# Shaping a minibinder against a GyrI-like protein

The starting design is a 67-residue minibinder directed at a GyrI-like domain-containing protein from Bacillota.

Target sequence: MAEMTRIEYAEYDERMVVGMMKRTTFEKAGQECWGAAFQNGTFDKLKEIDEWVCPDQDPYIGLGHMSKFEGQNNFQYIIGKFVKTAASVPDGLYSENIPAGTVARIWIESDTLDNIIACAYMLCKEAIEKTGYEIDFRHFYWCDIYTYKRYCEPQEKGERITLDYILPVIKK

Starting binder: SLREEMEEAAERSSSVDELFAALVQIVGAYGFSEEARVDAAEVFMDKYPDFAGLIASGRFPPVAPFR

Computed backbone of the complex, before any changes:
């Protein structure tokens, strides 16, 4: 069973997301996005970025733009990092500006990744609304964060893992 | 109404990818307005709140970037 263990709110300055971008179907995104990034040098390029904004340690993110119904049937998914708007973008990486605003960061823990992602949105939504906020659908993105300390290390040890989420919010 | 049209599309759709494509068409018919995009996002998340499971399913954990 998955559970939210922590929620925090922050004011984000305008920033960029920099990384590998794919347009794909939801059913194929795992292999076509994450699988490709592990095979094509994306993370080697991301390690070269010195001007990144670290909300924590070791933050590689998956970011989905869920409100960009732009006349293409496939959604847009980005594997990358948040960086300052003045940062240099390595050749071959995609960049996009993310507007300034309030975000919720939510930690969700379980025995397996599948258990977390099966209910993550509902847990995030409940926590946000319980604390006097609501999800901001006008610039809606979904951001999941993998860290070594909370995800990779516990997974290797067969312990419970945590996945962090970022969602844009408005105070009610 | 626009919202009713989107909700009917959700009723007809049998997969997350089918609904996403239908919502793109409806939003496009309204010029990709902010109101249409917001309504589409809400309808989509109401029907498929577990969409992240499809994105993550079957992939290896991202251990390599940390080494």
């Amino acid at each position: 069973m998955a559970e939210m263990t922590r929620i925090e709110y922050a004011e984000y300055d305008e920033r960029m997301v920099v990384g590998m971008m794919k347009r794909t179907t939801f059913e194929k995104a795992g292999q076509e996005c994450w699988g490709a990034a592990f095979q094509n040098g994306t993370f080697d390029k991301l390690k070269e970025i010195d001007e990144w904004v670290c909300p924590d340690q070791d933050p590689y993110i998956g970011l989905g733009h869920m409100s960009k119904f732009e006349g293409q049937n496939n959604f847009q998914y980005i594997i990358g990092k948040f960086v300052k708007t003045a940062a240099s973008v390595p050749d071959g990486l995609y960049s996009e500006n993310i507007p300034a605003g309030t975000v919720a960061r939510i930690w969700i823990e379980s025995d397996t990744l599948d258990n977390i992602i099966a209910c993550a949105y509902m847990l995030c939504k409940e926590a946000i609304e319980k604390t006097g906020y609501e999800i901001d659908f006008r610039h809606f993105y979904w951001c999941d964060i993998y860290t070594y300390k909370r995800y990779c290390e516990p997974q290797e040890k067969g312990e419970r893992i945590t996945l962090d989420y970022i969602l844009p919010v408005i105070k009610k | 109404s626009l919202r009713e049209e989107m909700e009917e599309a959700a009723e007809r759709s049998s997969s997350v990818d089918e609904l996403f494509a239908a919502l793109v068409q409806i939003v496009g018919a309204y010029g990709f307005s902010e109101e249409a995009r917001v309504d589409a996002a809400e309808v989509f998340m109401d029907k498929y709140p577990d969409f992240a499971g499809l994105i993550a399913s079957g992939r290896f954990p991202p251990v390599a970037p940390f080494r």

The binder's second and third helices lie against the target's F26, M66, F69 and F137, with binder F20 nestled among aromatic rings and binder D17 hydrogen bonding to the target's backbone. A long C-terminal loop then runs past the target's Y121 and W142 to reach W34, F38 and Y60.

All structures and outcomes here reflect a model's computed picture of the interface, not laboratory measurements. Each mutant is compared with the parent sequence, the best design up to that point. Mutation positions always refer to the binder.

## F to Y at position 51 and F to I at position 66

This mutant is predicted to impair binding and is discarded. In the parent's loop, F51 rests against the target's F26, M66 and W142, while F66 meets the target's Y60 and Y148. A hydroxyl in greasy surroundings or the loss of a ring could be costly, but the mutant cannot be placed reliably enough to tell.

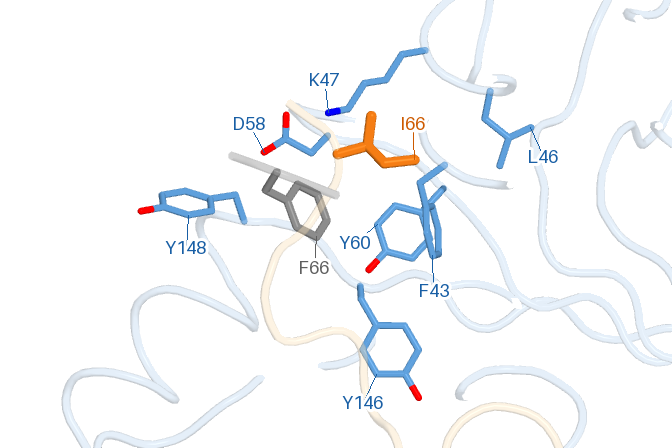
F to I at position 66 near target F43, Y60 and Y148, with the old side chain gray, the new one orange and target residues blue. Each close-up shows one of several predicted models, with close polar atoms joined by dashes; a bond that most other predictions lack is treated as absent in the text.

## L to M at position 54 and P to A at position 65

Predicted binding improves greatly, and this mutant becomes the parent sequence. In the loop, position 54 leaves the target's F26 and only grazes G30, while alanine keeps proline's contacts with target F38, F43 and Y60. Binder E34 gains a salt bridge to target R138, but binder D17 loses its hydrogen bonds. These changes do not readily explain so large a gain.

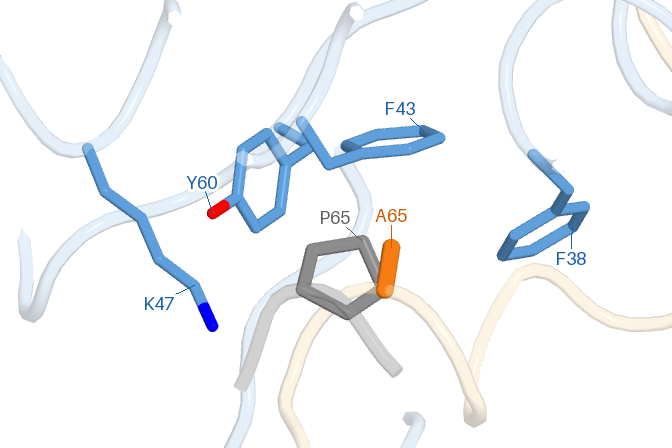
P to A at position 65 beside target F38, F43 and Y60.

## E to D at position 35, A to I at position 41 and F to L at position 66

Together these mutations are predicted to improve binding, and all are carried forward. On the third helix, D35 forms a salt bridge with target R138, where glutamate had no lasting contact. Alanine 41 touched only the target's M66; isoleucine also reaches F69, F137 and F140, plausibly filling hydrophobic space. In the loop, L66 keeps target Y60 and adds F38 and F43. Binder D17 also recovers its hydrogen bonds, so the credit cannot be divided.

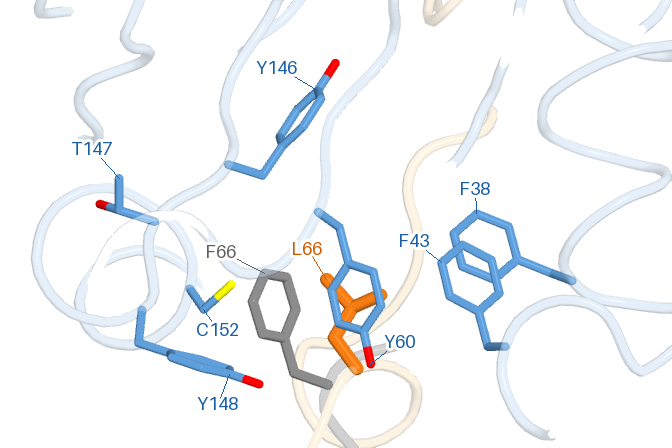
F to L at position 66 among target F38, F43, Y60 and Y148.

## V to Y at position 16 and R to M at position 67

The pair is predicted to impair binding severely and is dropped. On the second helix, tyrosine touches target F26 just as valine did, adding bulk without new partners. The terminal arginine lay against target Y148 and hydrogen bonded through its backbone to target K47. Methionine keeps neither contact, which may loosen the tail.

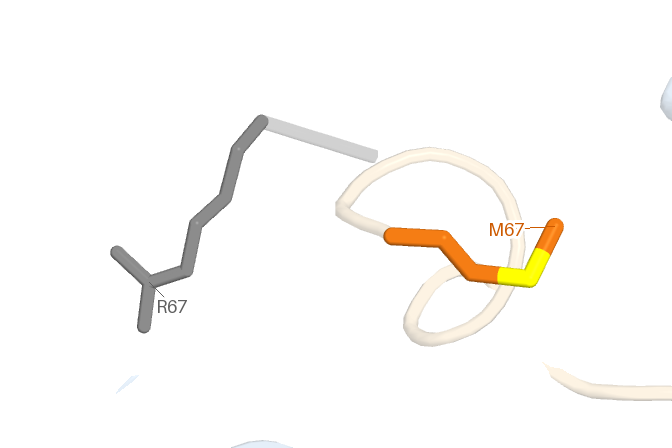
R to M at position 67, with the old binder laid onto the new pose and no target residue close enough to draw.

## F to A at position 20 and L to M at position 66

The model predicts impaired binding, so the parent sequence stays. Binder F20 spans the target's F26, M66, F69, N73, N74 and F75, whereas alanine reaches only F26, probably leaving a hollow. Methionine at position 66 also lets go of target F38 and F43. Either loss of packing could matter.

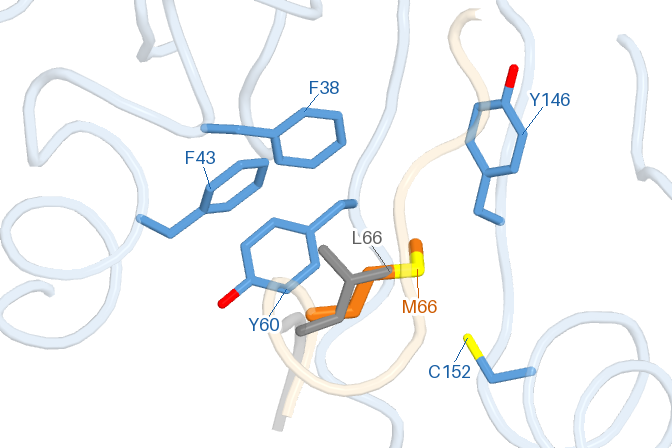
L to M at position 66 near target F38, Y60 and Y146.

## F to G at position 32, F to L at position 44 and V to A at position 63

Predicted binding is essentially unchanged, and the mutations are not kept. Glycine gives up the loop ring's contacts with target F69 and E70, while leucine on the third helix preserves packing against target F26 and M66. Binder A63 stays on target C152 and gains a backbone hydrogen bond to Q155. Both rings may be dispensable, or losses and gains may cancel.

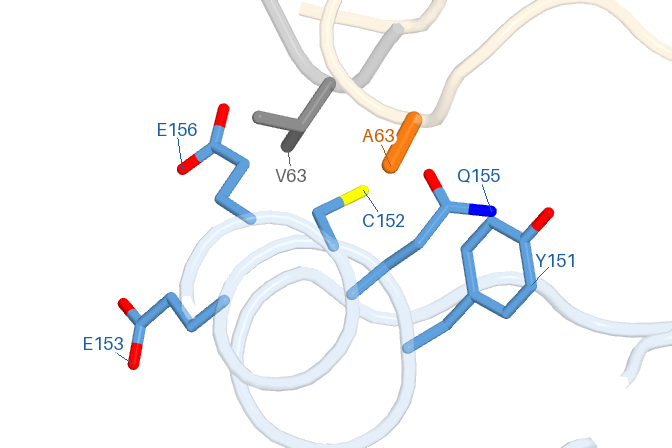
V to A at position 63 beside target C152, Q155 and E156.

## A to E at position 21 and F to T at position 32

These mutations are predicted to impair binding and are set aside. Glutamate on the second helix loses alanine's contact with target N73, and threonine loses the ring's contacts with F69 and E70. Since the previous mutant tolerates removing that ring, the new charge or threonine's branched shape is the likelier cause.

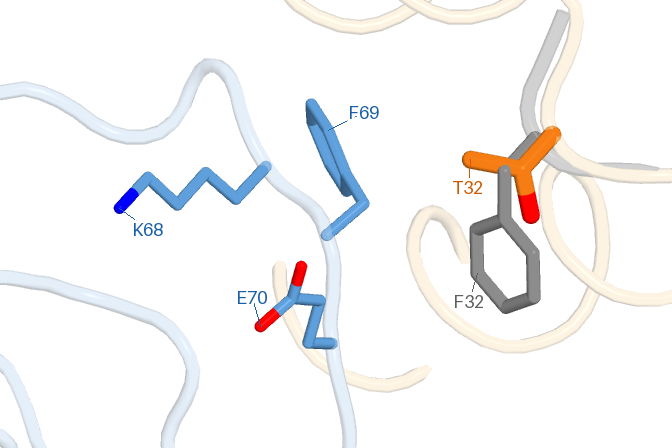
F to T at position 32 near target K68, F69 and E70.

## E to M at position 42, A to V at position 56 and F to L at position 60

Predicted binding is impaired, and the parent sequence stands. Position 42 still touches target F137, and V56 presses on target W34 and I117, which alanine only brushed. Leucine at position 60, however, exchanges the ring's contacts with target W34 and Y146 for F38. This aromatic patch may prefer an aromatic partner.

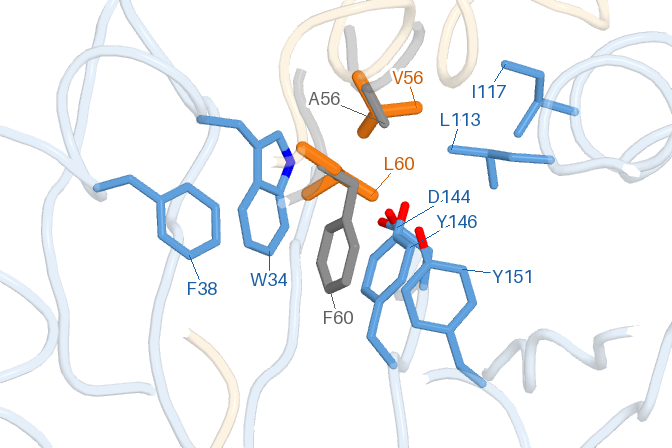
F to L at position 60 and A to V at position 56 near target W34, I117 and Y146.

## D to H at position 17 and A to R at position 56

This mutant is predicted to impair binding sharply and is rejected. Binder D17 hydrogen bonds to the backbone of target F26 and E27, a job that suits a compact carboxylate despite the like charge of E27. Histidine retains only packing on F26. Binder R56 gains a salt bridge with target D144, but burying a long, charged side chain beside target I117 may carry its own cost.

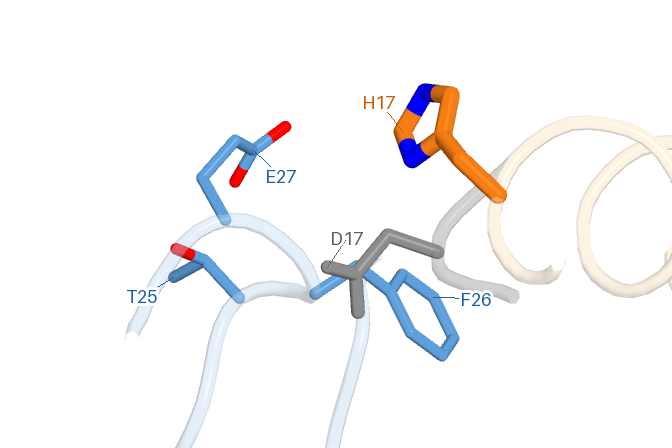
D to H at position 17 beside target T25, F26 and E27.

## D to E at position 46 and R to A at position 59

The change is predicted to impair binding, and neither mutation is retained. Neither acid at position 46, on the third helix, holds a steady target contact, and loop position 59 touches target G30 before and after. The contacts leave this result unexplained.

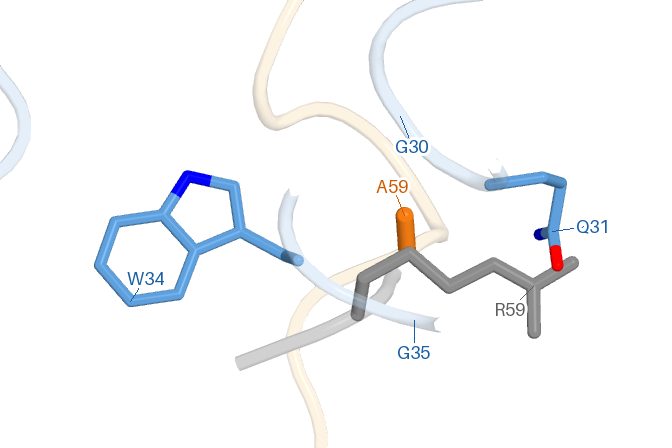
R to A at position 59 near target G30 and W34.

## E to Q at position 34 and V to F at position 63

Here too the prediction is impaired binding, leaving the parent sequence in place. Glutamine reduces the salt bridge with target R138 to a hydrogen bond. Phenylalanine reaches target W34, Y146 and Y151, but binder R59 and A65 lose contacts, suggesting that the larger ring displaces neighbouring parts of the loop.

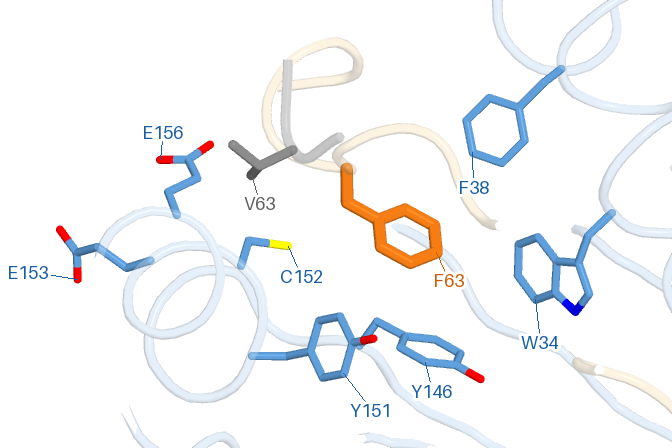
V to F at position 63 among target W34, Y146, Y151 and C152.

## P to G at position 49 and A to P at position 52

The mutant is predicted to improve binding and becomes the parent sequence. Glycine surrenders most of proline's packing on target Y121 and M122, and P52 only skims target I117. Between them, however, binder D50 gains contact with target C119 and a hydrogen bond to the backbone of A120. Relocating the rigid proline may help the loop present this aspartate.

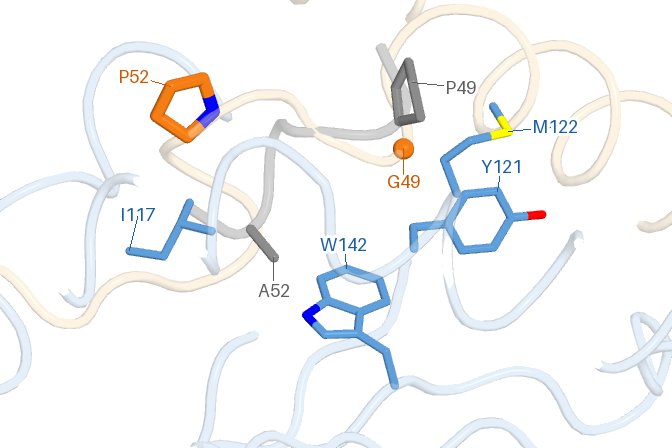
P to G at position 49 and A to P at position 52 near target I117, Y121 and M122.

## V to A at position 38 and D to P at position 50

This combination is predicted to impair binding and is not adopted. Alanine on the third helix keeps valine's contacts with target F137 and R138. Proline, though, cannot reproduce aspartate's hydrogen bonds to the backbone of target A120, Y121 and M122, and touches W142 instead. The binder shifts, and new salt bridges to target K125 apparently fail to compensate.

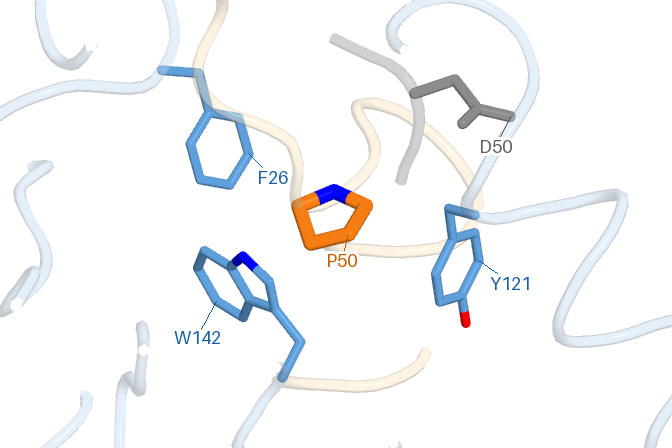
D to P at position 50 near target Y121 and W142, with the old binder laid onto the new pose.

## F to R at position 20 and R to K at position 37

Predicted binding is greatly impaired, so the parent sequence remains. Binder F20 sits among target F26, M66 and F69, and binder R37 lies against target K68 and F69. The mutant has no dependable placement, but a charge in the hydrophobic site is a more plausible culprit than exchanging one basic residue for another.

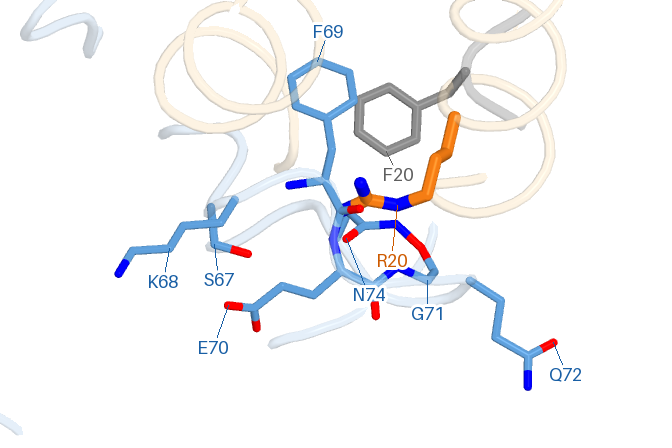
F to R at position 20 near target F69 and N74, with the mutant laid onto the earlier design's pose.

## E to N at position 42 and A to W at position 65

A large impairment of binding is predicted, and both mutations are dropped. Asparagine still touches target F137, while tryptophan adds target F43 to alanine's contact with F38. Far away, binder D17 loses its hydrogen bond to target F26. The bulky ring may be accommodated only at the expense of the fit elsewhere.

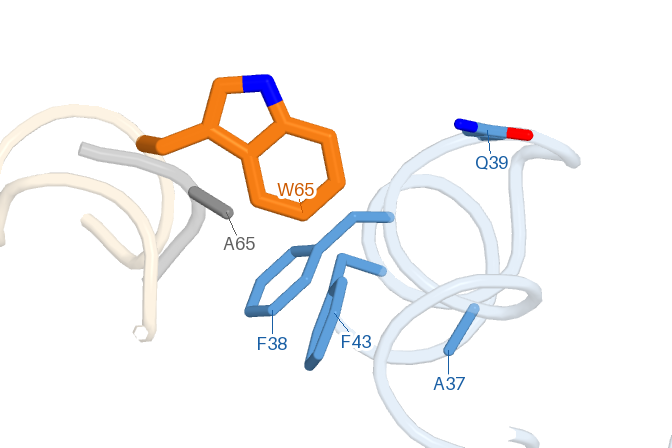
A to W at position 65 beside target F38 and F43.

## V to P at position 16 and V to A at position 38

These mutations are predicted to improve binding and join the parent sequence. Proline keeps contact with target F26 and may steady the start of the second helix. Alanine again preserves packing on target F137 and R138, and binder D46 gains a salt bridge to target K125. The success of this pair suggests that proline at position 50 caused the earlier loss with A38.

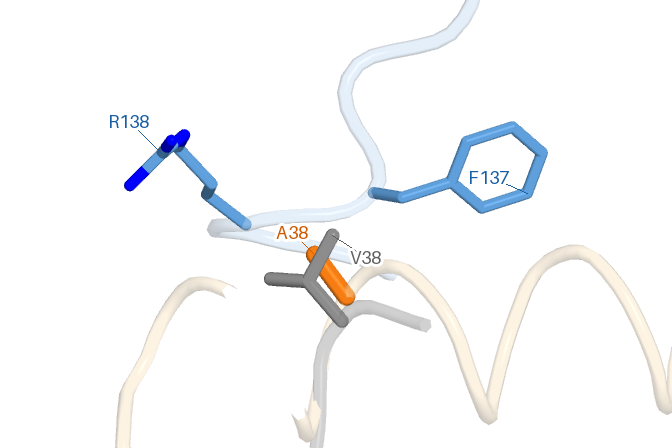
V to A at position 38 beside target F137 and R138.

## F to Q at position 20 and I to K at position 41

The mutant is predicted to impair binding heavily and is discarded. Glutamine and lysine hydrogen bond to the backbone of target N74 and M66, respectively, but abandon most of the packing around target F26, F69, F137 and F140. The binder shifts, suggesting that polar bonds are a poor substitute for hydrophobic burial here.

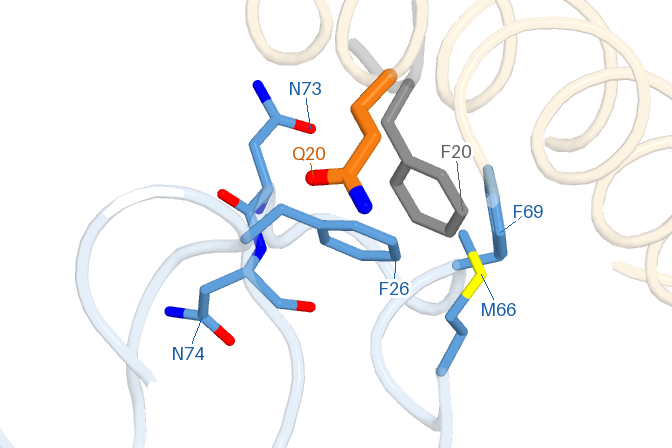
F to Q at position 20 near target F26, M66, F69 and N74.

## What this target wants from a binder

The best design is the mutant that introduces P16 and A38. It is predicted to bind far better than the starting design, with a confidently modelled interface.

Final binder: SLREEMEEAAERSSSPDELFAALVQIVGAYGFSEDARADAIEVFMDKYGDFPGMIASGRFPPVAALR

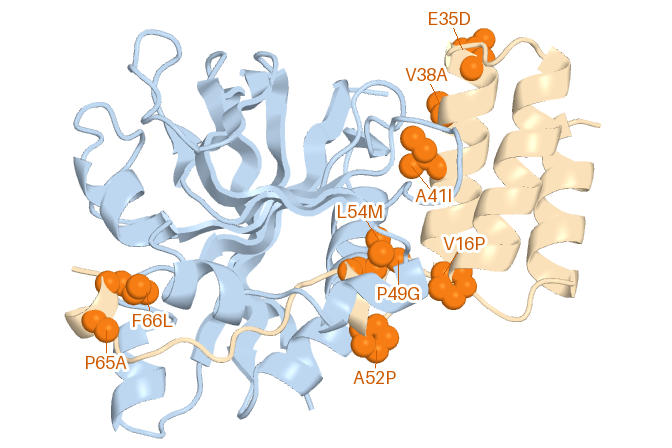
The final complex, with the target pale blue, the binder pale orange and side chains that differ from the start as orange spheres.

Because mutations come in groups, preferences at single positions remain inferences. The predictions favor a hydrophobic centre, with binder F20, I41 and F44 covering the target's F26, M66, F69 and F140. Along the loop, they favor binder M54, which ends up against target F26, F75 and W142, an aromatic ring at position 60 for target W34 and Y146, and leucine at position 66 for target F38, F43 and Y60.

Around this packing, they favor well-placed acids: binder D17 and D50 bonding to the target's backbone, E34 and D35 pairing with target R138, and D46 with target K125. Glycine at position 49 and proline at 52 appear to suit the loop's shape.

The predictions disfavor shrinking position 20, putting polar or charged side chains at 20 or 41, and replacing either backbone-bonding aspartate. Bulkier residues at positions 16, 56, 63 and 65 all occur in mutants with weaker predicted binding, even when they add contacts.